Antibody Fv variants against a DUF4240 domain-containing protein

The target was a DUF4240 domain-containing protein from Streptosporangiales.

Target sequence: MSTWPTWDEWLLTLDPERRAAALALRDRFAALGDAEPEAAARSEVMEDVPQLARYLVLRRLWANGMSWTPEKVSQVPAARRLVEGGADPADVTRAMNAAAYDAVFAALYAISYGADPEEEDAALPGWCLLETTPEGELTGRPLGALHEDILTLDPSGRDGADLWA

Starting Fv, with the heavy chain (HC) and light chain (LC) each numbered sequentially: VH: QVQLVQSGAEVKKPGASVKVSCKASGYTFTKYYMHWVRQAPGQGLEWMGYIENFFGFIKYNEKFKGKATMTSDTSASTAYMELSSLRSDDTAVYYCARNKSKQPKSMAYWGQGTTVTVSS VL: DIVMTQSPSTLSASVGDRVTITCKASQSIKDFLAWYQQKPGKAPKLLISDAKTLQSGVPSRFSGSGSGTEFTLTISSLQPDDFATYFCQQGYRSPRTFGQGTKLEIK

Predicted complex (target, then binder):
């Protein structure tokens, strides 16, 4: 695709209310550290996908789940023993982050999909992760397959390349 | 038995739009995703995106955002893909495909394809 | 995007031959790999999902192997019906991506 309307050109296609919402979303994404806040805001407005809620979940999982550092690694007895035995602290850190990523992926995979109708009784319950308003009311929008976007939101900007180095 | 039946071939001029339909039968439409895949003449396969048919969650390949619009009508068990502002390089066969299990990672059931030809 | 690279692009073989097609991913996709067969004018047909799982109705001469970044489709004894184009596809991340295809020709 050679050209899309620029952000500014696209904004001019919106009525004033939608334009204000798009700008507020862009600013919210930027304040939260999204690498492409205009693209994220445009996607949410145009596709009616809860990209901000999705970003908040994934950002927290990176910050709290896939955030091993050599300092944190040294506090884990088994990892400390490996390093004291000559293992490279950077390699131990990468291995722990790769394992953490795999656990996060598995958890989000399970949350994103309910019982497989080809594998289980059709009478089984399903589940879905839904967006709410700040007041806690359901918007009806599903967060969707969060596991597919974990690496896209790698705060290093390297799309998860460091996990496998 | 799962069946996906697509609308017929289309011939369009540049700048026009086309809406391809994919009628599903033999399964509960809202429990599965529908993928769209294109194949230009003599070329390989390109994934365009999927739609989750109960809540309407959509994931587009970035390459096709603004070109393609995916929708579904759950009461008719039919998925749609609309292409806008057609160009000659949009000439291709367009397939709908359903995932094997609930997870949208592979495509076990395919429509017969819809040929869209864009020429002046 | 995860780049899927197949080799060879074209393969000439005789009935009865053992043929091997390989597929490389630009990053780990675990076992989220599918193989498809496509004949001219027809939709692709799923042969193998999850790198190794044979789809119902697919002959046992087809097999898949590999995990991570390198995968192989093997046809143990080539039959006339097997002359087609074969694609691998990763289902690990969006966008889903296909290999460029391997055309298996009679010779």
């Amino acid at each position: 695709m050679s050209t899309w309307p620029t952000w500014d050109e696209w904004l001019l296609t919106l009525d004033p209310e939608r334009r204000a919402a798009a700008l507020a979303l862009r600013d919210r994404f930027a304040a939260l550290g999204d690498a492409e806040p205009e693209a994220a805001a445009r996607s949410e407005v145009m596709e009616d996908v809860p990209q901000l809620a999705r970003y908040l979940v994934l950002r927290r999982l990176w910050a709290n789940g896939m955030s091993w550092t050599p300092e944190k690694v040294s506090q884990v007895p088994a990892a400390r023993r490996l390093v004291e035995g000559g293992a490279d602290p950077a390699d131990v850190t990468r291995a722990m982050n790769a394992a953490a990523y795999d656990a996060v992926f598995a958890a989000l995979y399970a949350i994103s999909y309910g019982a497989d109708p080809e594998e289980e009784d059709a009478a089984l319950p399903g589940w879905c992760l839904l967006e709410t308003t700040p007041e806690g009311e359901l918007t009806g929008r599903p967060l969707g397959a969060l596991h597919e976007d974990i690496l896209t939101l790698d705060p290093s900007g390297r799309d998860g390349a460091d996990l496998w180095a | 038995q799962v069946q996906l039946v697509q609308s017929g071939a289309e011939v369009k001029k540049p700048g026009a739009s086309v809406k391809v339909s994919c009628k599903a039968s033999g399964y509960t439409f809202t429990k599965y995703y529908m993928h769209w895949v294109r194949q230009a003449p003599g070329q390989g396969l390109e994934w365009m995106g999927y739609i989750e048919n109960f809540f309407g969650f959509i994931k587009y390949n970035e390459k096709f955002k603004g070109k393609a619009t995916m929708t579904s009508d759950t009461s008719a068990s039919t998925a749609y893909m609309e292409l806008s502002s057609l160009r000659s390089d949009d000439t291709a066969v367009y397939y709908c495909a359903r995932n094997k299990s609930k997870q949208p990672k592979s495509m076990a059931y395919w429509g017969q394809g819809t040929t869209v030809t864009v020429s002046s | 995007d995860i780049v899927m690279t197949q080799s060879p692009s074209t393969l000439s073989a005789s009935v009865g031959d053992r043929v091997t097609i390989t597929c490389k991913a630009s990053q780990s996709i675990k076992d989220f790999l599918a193989w498809y067969q496509q004949k001219p004018g027809k939709a692709p047909k799923l042969l193998i999902s999850d790198a190794k799982t044979l789809q119902s109705g697919v002959p046992s001469r087809f097999s898949g192997s590999g995990s991570g970044t390198e995968f192989t489709l093997t046809i143990s004894s080539l039959q006339p019906d097997d002359f087609a184009t074969y694609f691998c596809q990763q289902g690990y991340r969006s966008p889903r991506t296909f290999g460029q295809g391997t055309k298996l020709e009679i010779k």

Every structure here was predicted, and every binding outcome was inferred from those models rather than measured.

The first step mutated LC phenylalanine 32 to isoleucine, and predicted affinity decreased. In CDR-L1, the phenyl ring had rested against target Phe105 and Tyr109, which lie on one face of a helix. A smaller, branched side chain probably covers this aromatic patch less well, but the mutant could not be placed reliably, so its contacts were unknown. The starting design remained the baseline.

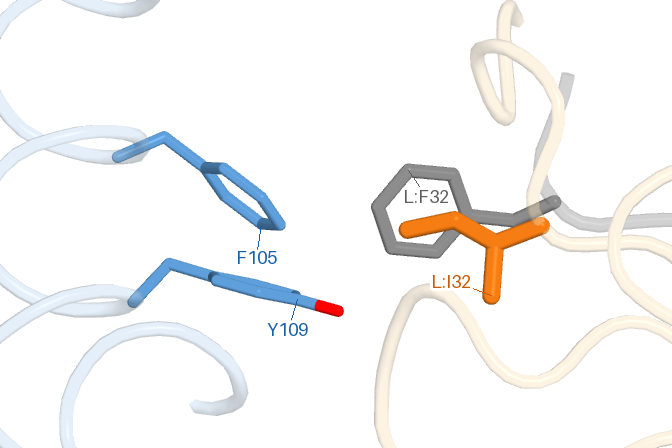
LC phenylalanine 32 to isoleucine beside target Phe105 and Tyr109, with the old side chain in gray, the new one in orange and target residues in blue. Dashes in these pictures mark polar contacts in a single prediction; only those that persist from model to model count as bonds in the text.

Step 2 changed HC glutamine 103 to proline in CDR-H3. Computed binding went up, and the mutant became the baseline. Proline lay against target Tyr109 and Tyr113 just as glutamine had, while the neighboring HC Lys102 gained contact with Tyr113. Its compact, nonpolar ring suits aromatic surfaces, and its restricted backbone may have helped hold the loop against them.

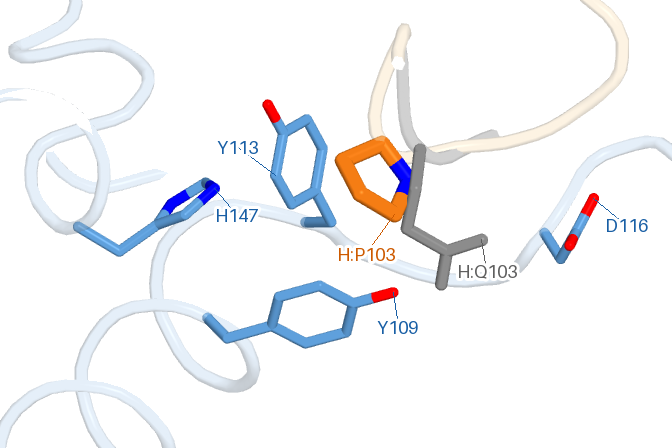
HC glutamine 103 to proline, with target Tyr109, Tyr113, Asp116 and His147.

In step 3, HC isoleucine 58 to leucine was favored by the calculation and was carried forward. This CDR-H2 residue had only grazed target Val49, and leucine brushed both Val49 and Glu47. The two side chains match in size and differ in branching, so a better local fit was plausible, although such faint contacts did not fully explain the gain.

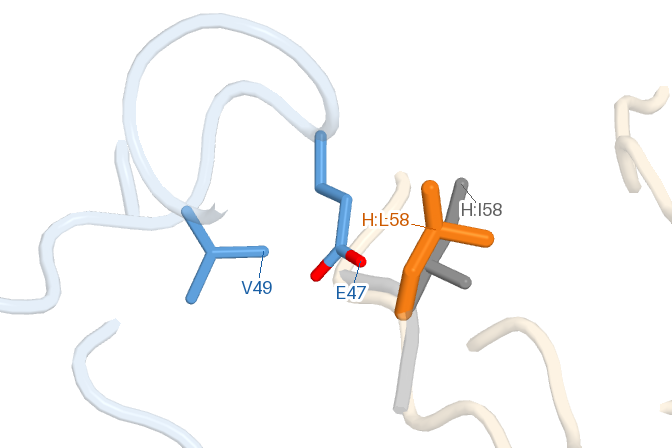
HC isoleucine 58 to leucine, with target Glu47 and Val49.

Step 4, HC lysine 31 to arginine in CDR-H1, reduced predicted binding. Lysine had made glancing contact with target Pro117 and Glu120. Arginine kept the positive charge and sat more firmly on Pro117, but no longer reached Glu120. These small shifts gave no clear reason for the decline, and the baseline kept lysine.

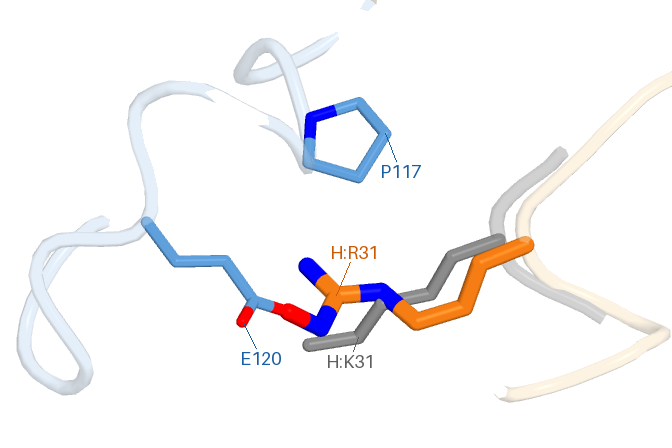
HC lysine 31 to arginine, with target Pro117 and Glu120.

Step 5 combined HC tyrosine 32 to phenylalanine with HC lysine 59 to phenylalanine. Predicted affinity decreased sharply, and neither mutation was kept. In CDR-H1, the ring at position 32, now without a hydroxyl, shifted from target Pro117 to Glu118. In CDR-H2, Lys59 had formed a salt bridge with target Asp149, despite lying near the like charge of target Arg54. Phenylalanine removed that bridge and put a nonpolar ring against target Glu148 and Asp149, while LC Ser94 gained a backbone hydrogen bond to Glu148. Covering acidic groups while removing their countercharge was a likely cost, though the two mutations were not tested separately.

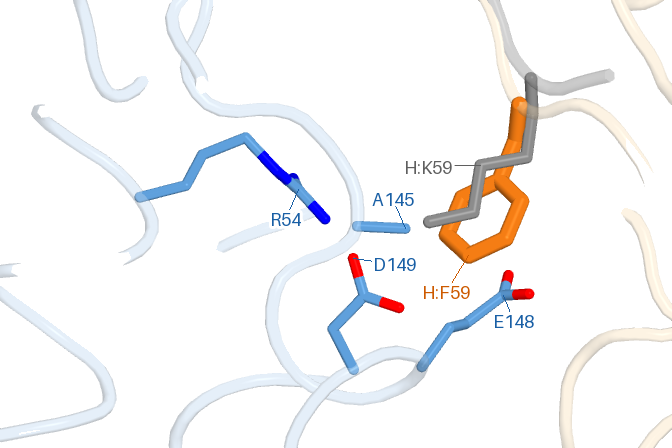
HC lysine 59 to phenylalanine, with target Arg54, Ala145, Glu148 and Asp149.

Step 6 paired HC asparagine 99 to serine with HC serine 101 to glycine, both in CDR-H3. Predicted binding was improved, and both entered the baseline. Position 99 had no persistent contact with the target before or after. Ser101 had leaned on target Glu118, whereas glycine only skimmed Asp116 and Glu118. The new contacts appeared elsewhere: HC Lys102 made a backbone hydrogen bond to target Asp116, HC Tyr50 settled against target Glu148, and HC Phe57 reached target Ala145. Smaller residues may have let the loop and its neighbors seat more closely, but the gain could be assigned only to the pair.

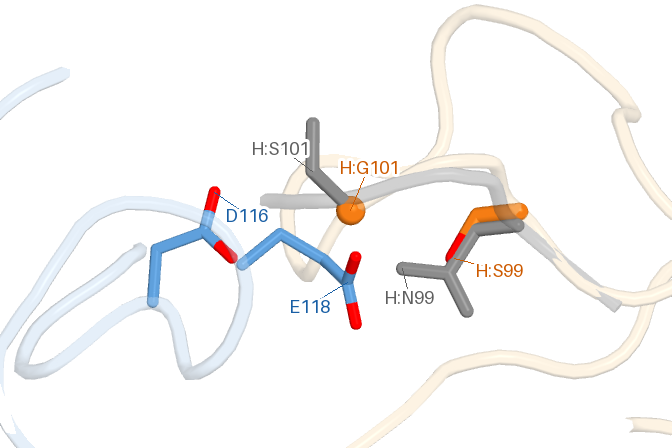
HC serine 101 to glycine and HC asparagine 99 to serine, with target Asp116 and Glu118.

With HC tyrosine 32 to tryptophan in step 7, computed binding went down. In the baseline, tyrosine lay against target Pro117 and Glu118 and hydrogen bonded to Glu118. Tryptophan touched the same residues without that bond, suggesting that the hydroxyl was worth more than a larger ring. Farther away, HC Phe57 traded target Ala145 for Leu143, and HC Lys65 lost a backbone hydrogen bond to target Thr3. Tyrosine was retained.

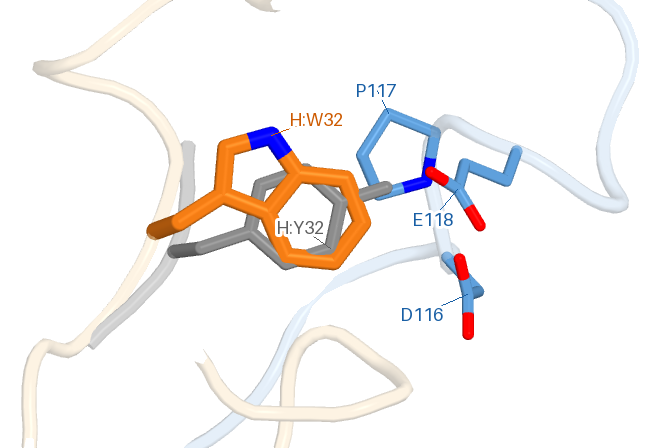
HC tyrosine 32 to tryptophan, with target Asp116, Pro117 and Glu118.

Step 8 took HC proline 103 to tryptophan, which the calculation disfavored. Tryptophan kept proline's contacts with target Tyr109 and Tyr113, reached target Asp116 and hydrogen bonded to the backbone of target Gly114. HC Phe57 also picked up target Leu143. In CDR-H1, however, HC Lys31 came away from target Pro117, and HC Tyr32 lost both its packing and its hydrogen bond with target Glu118. The bulky ring appeared to gain local contacts at the expense of the adjacent loop. Proline stayed in the baseline.

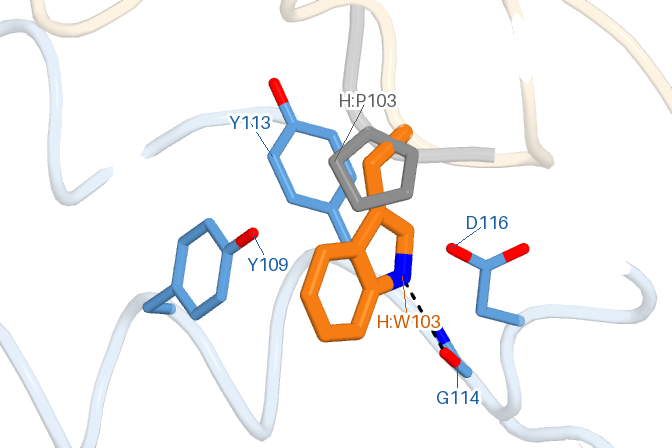
HC proline 103 to tryptophan, with target Tyr109, Tyr113, Gly114 and Asp116.

In step 9, LC arginine 93 to leucine left predicted binding essentially unchanged. This CDR-L3 arginine had lain along target Leu151, with a hydrogen bond to Thr152 and a salt bridge to Asp159. Leucine gave these up and rested on target Glu148. Also lost were the hydrogen bonds from HC Lys65 to target Thr3 and from HC Lys105 to target Tyr109, along with the contact between LC Phe32 and target Phe105. Polar contacts can be worth little when water competes for them, but the contacts alone did not explain this tolerance. The mutation was not adopted.

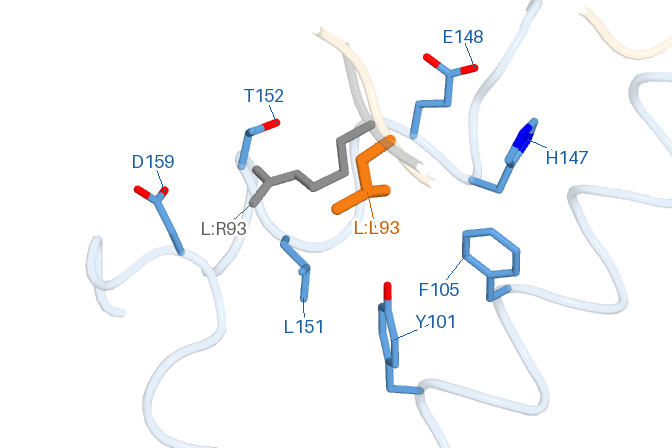
LC arginine 93 to leucine, with target Tyr101, Phe105, His147, Glu148, Leu151, Thr152 and Asp159.

Step 10 mutated HC phenylalanine 55 to isoleucine in CDR-H2, and computed binding stayed about level. The ring had spanned target Cys128, Leu130 and Pro142, while isoleucine reached only Pro142. A smaller hydrophobic side chain on that proline seemed to be sufficient. With no advantage to the mutant, the baseline kept phenylalanine.

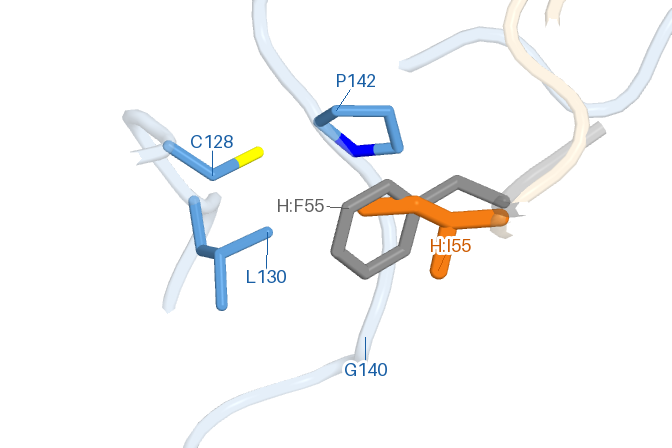
HC phenylalanine 55 to isoleucine, with target Cys128, Leu130, Gly140 and Pro142.

The mutation in step 11, HC glycine 101 to arginine, was expected to reduce affinity. Where glycine had hardly met the target's acidic loop, arginine pressed against Asp116 and formed salt bridges with Asp116 and Glu119. At the same time, HC Lys102 lost target Tyr113, HC Phe57 lost target Ala145, and the hydrogen bond from HC Lys105 to target Tyr109 gave way to simple packing. The charges were complementary, but making room for the long side chain probably disturbed the seating of CDR-H3. Glycine was retained.

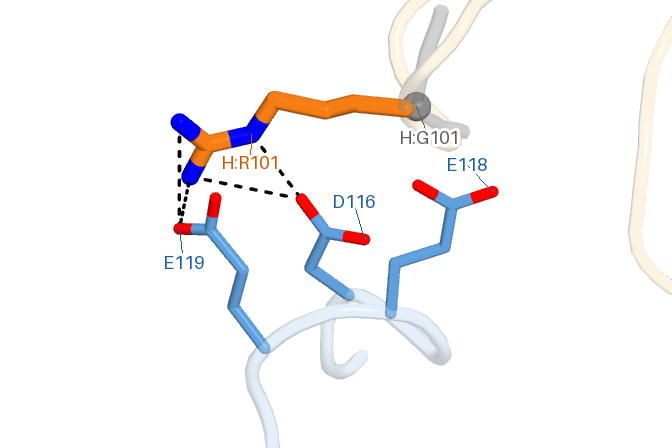
HC glycine 101 to arginine, with target Asp116, Glu118 and Glu119.

Step 12 made two CDR-H2 mutations, HC tyrosine 50 to histidine and HC phenylalanine 55 to aspartate. Computed binding went down steeply, leaving the baseline as it was. Tyr50 had lain against target Glu148 and hydrogen bonded to it, whereas the shorter histidine made no lasting contact. Aspartate kept only target Pro142 of the ring's former partners. HC Tyr32 also let go of target Glu118, and HC Phe57 of target Ala145. Isoleucine at position 55 had given up target Cys128 and Leu130 without evident cost, so the likelier causes were a charge on this nonpolar patch, the loss of Tyr50, or both.

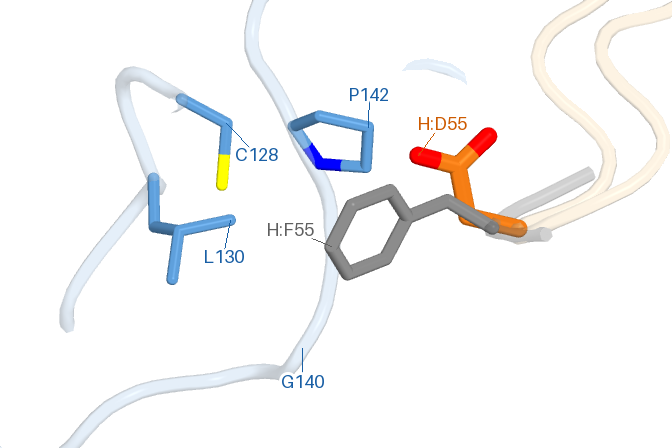
HC phenylalanine 55 to aspartate, with target Cys128, Leu130, Gly140 and Pro142.

Step 13 joined HC proline 104 to alanine with LC arginine 96 to threonine, and predicted binding was greatly reduced. In CDR-H3, Pro104 had sat against target Tyr113, but alanine only grazed target Tyr109. In CDR-L3, Arg96 had formed a salt bridge with target Glu148, and threonine found no stable partner. HC Lys102 lost its packing and backbone hydrogen bond with target Asp116, and HC Phe57 lost target Ala145. A looser CDR-H3 and the missing charge pair could each have contributed. Neither mutation was carried forward.

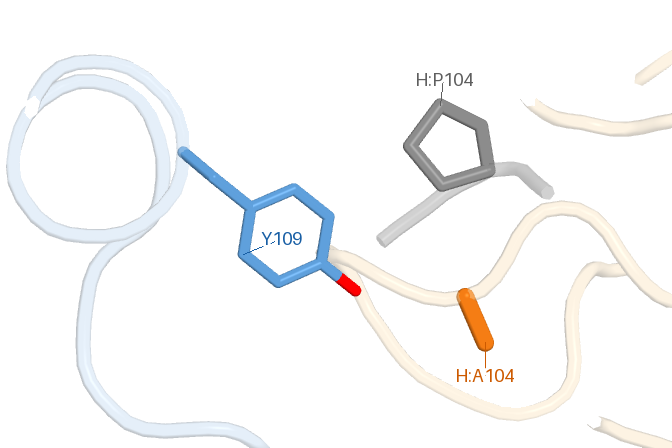
HC proline 104 to alanine beside target Tyr109, with the old binder superimposed on the new pose.

In step 14, HC phenylalanine 57 to leucine decreased predicted affinity and was not kept. The CDR-H2 ring had fitted among target Val49, Arg54, Pro142, Gly144 and Ala145, of which leucine retained only Val49 and Pro142. HC Tyr50 also lost its hold on target Glu148, and HC Lys65 its backbone hydrogen bond to target Thr3. Unlike position 55, this site seemed to need the breadth of an aromatic ring as well as hydrophobicity.

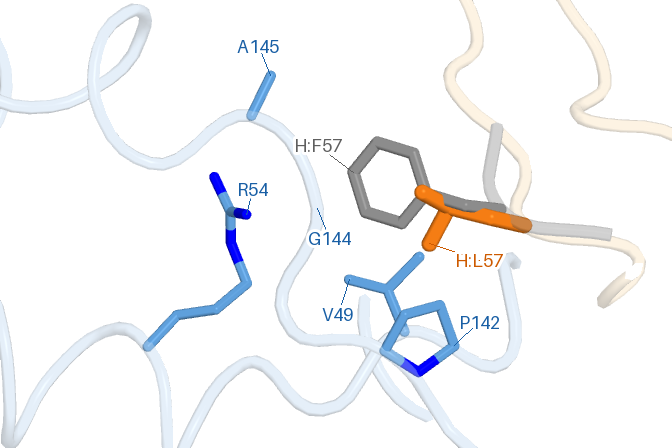
HC phenylalanine 57 to leucine, with target Val49, Arg54, Pro142, Gly144 and Ala145.

The best design overall was the baseline from step 6, whose predicted affinity was far above that of the start and whose interface was modelled with confidence. It carried HC isoleucine 58 to leucine, HC asparagine 99 to serine, HC serine 101 to glycine and HC glutamine 103 to proline, with the LC unchanged.

Final Fv: VH: QVQLVQSGAEVKKPGASVKVSCKASGYTFTKYYMHWVRQAPGQGLEWMGYIENFFGFLKYNEKFKGKATMTSDTSASTAYMELSSLRSDDTAVYYCARSKGKPPKSMAYWGQGTTVTVSS VL: DIVMTQSPSTLSASVGDRVTITCKASQSIKDFLAWYQQKPGKAPKLLISDAKTLQSGVPSRFSGSGSGTEFTLTISSLQPDDFATYFCQQGYRSPRTFGQGTKLEIK

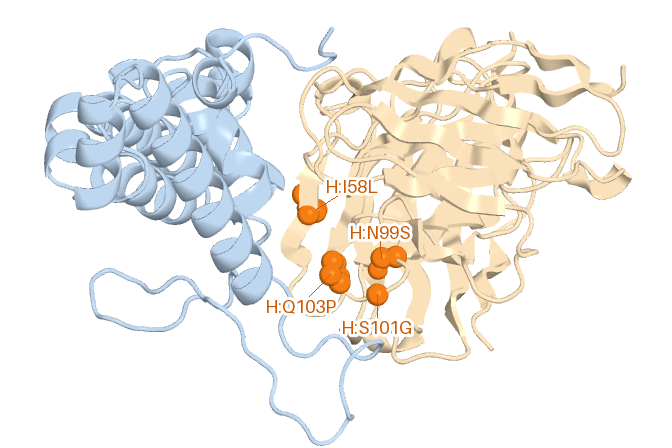
The whole final complex, with the target in pale blue, the binder in pale orange and side chains that differ from the start as orange spheres.

Against this target, the predictions favored rings on the aromatic surface formed by its Phe105, Tyr109 and Tyr113, supplied by LC Phe32 and HC Pro103, with HC Pro104 alongside. They also favored an aromatic ring at HC 57, leucine at HC 58, the small HC Ser99 and Gly101 as a pair, and a tyrosine at HC 32 able to hydrogen bond to target Glu118. The target's acidic Glu148 and Asp149 were best met by positive charges and hydrogen bond donors, namely HC Lys59, HC Tyr50 and LC Arg96, although the evidence for these and for HC Pro104 came only from paired mutations. HC 55 tolerated isoleucine, and LC 93 tolerated leucine.

The predictions argued against swapping the rings at LC 32 or HC 57 for aliphatic side chains and, less certainly, against a nonpolar ring at HC 59 or an acid at HC 55. They also disfavored extra bulk at HC 31, 32, 101 and 103, facing the target loop around Asp116 and Pro117, even when it brought new hydrogen bonds or salt bridges.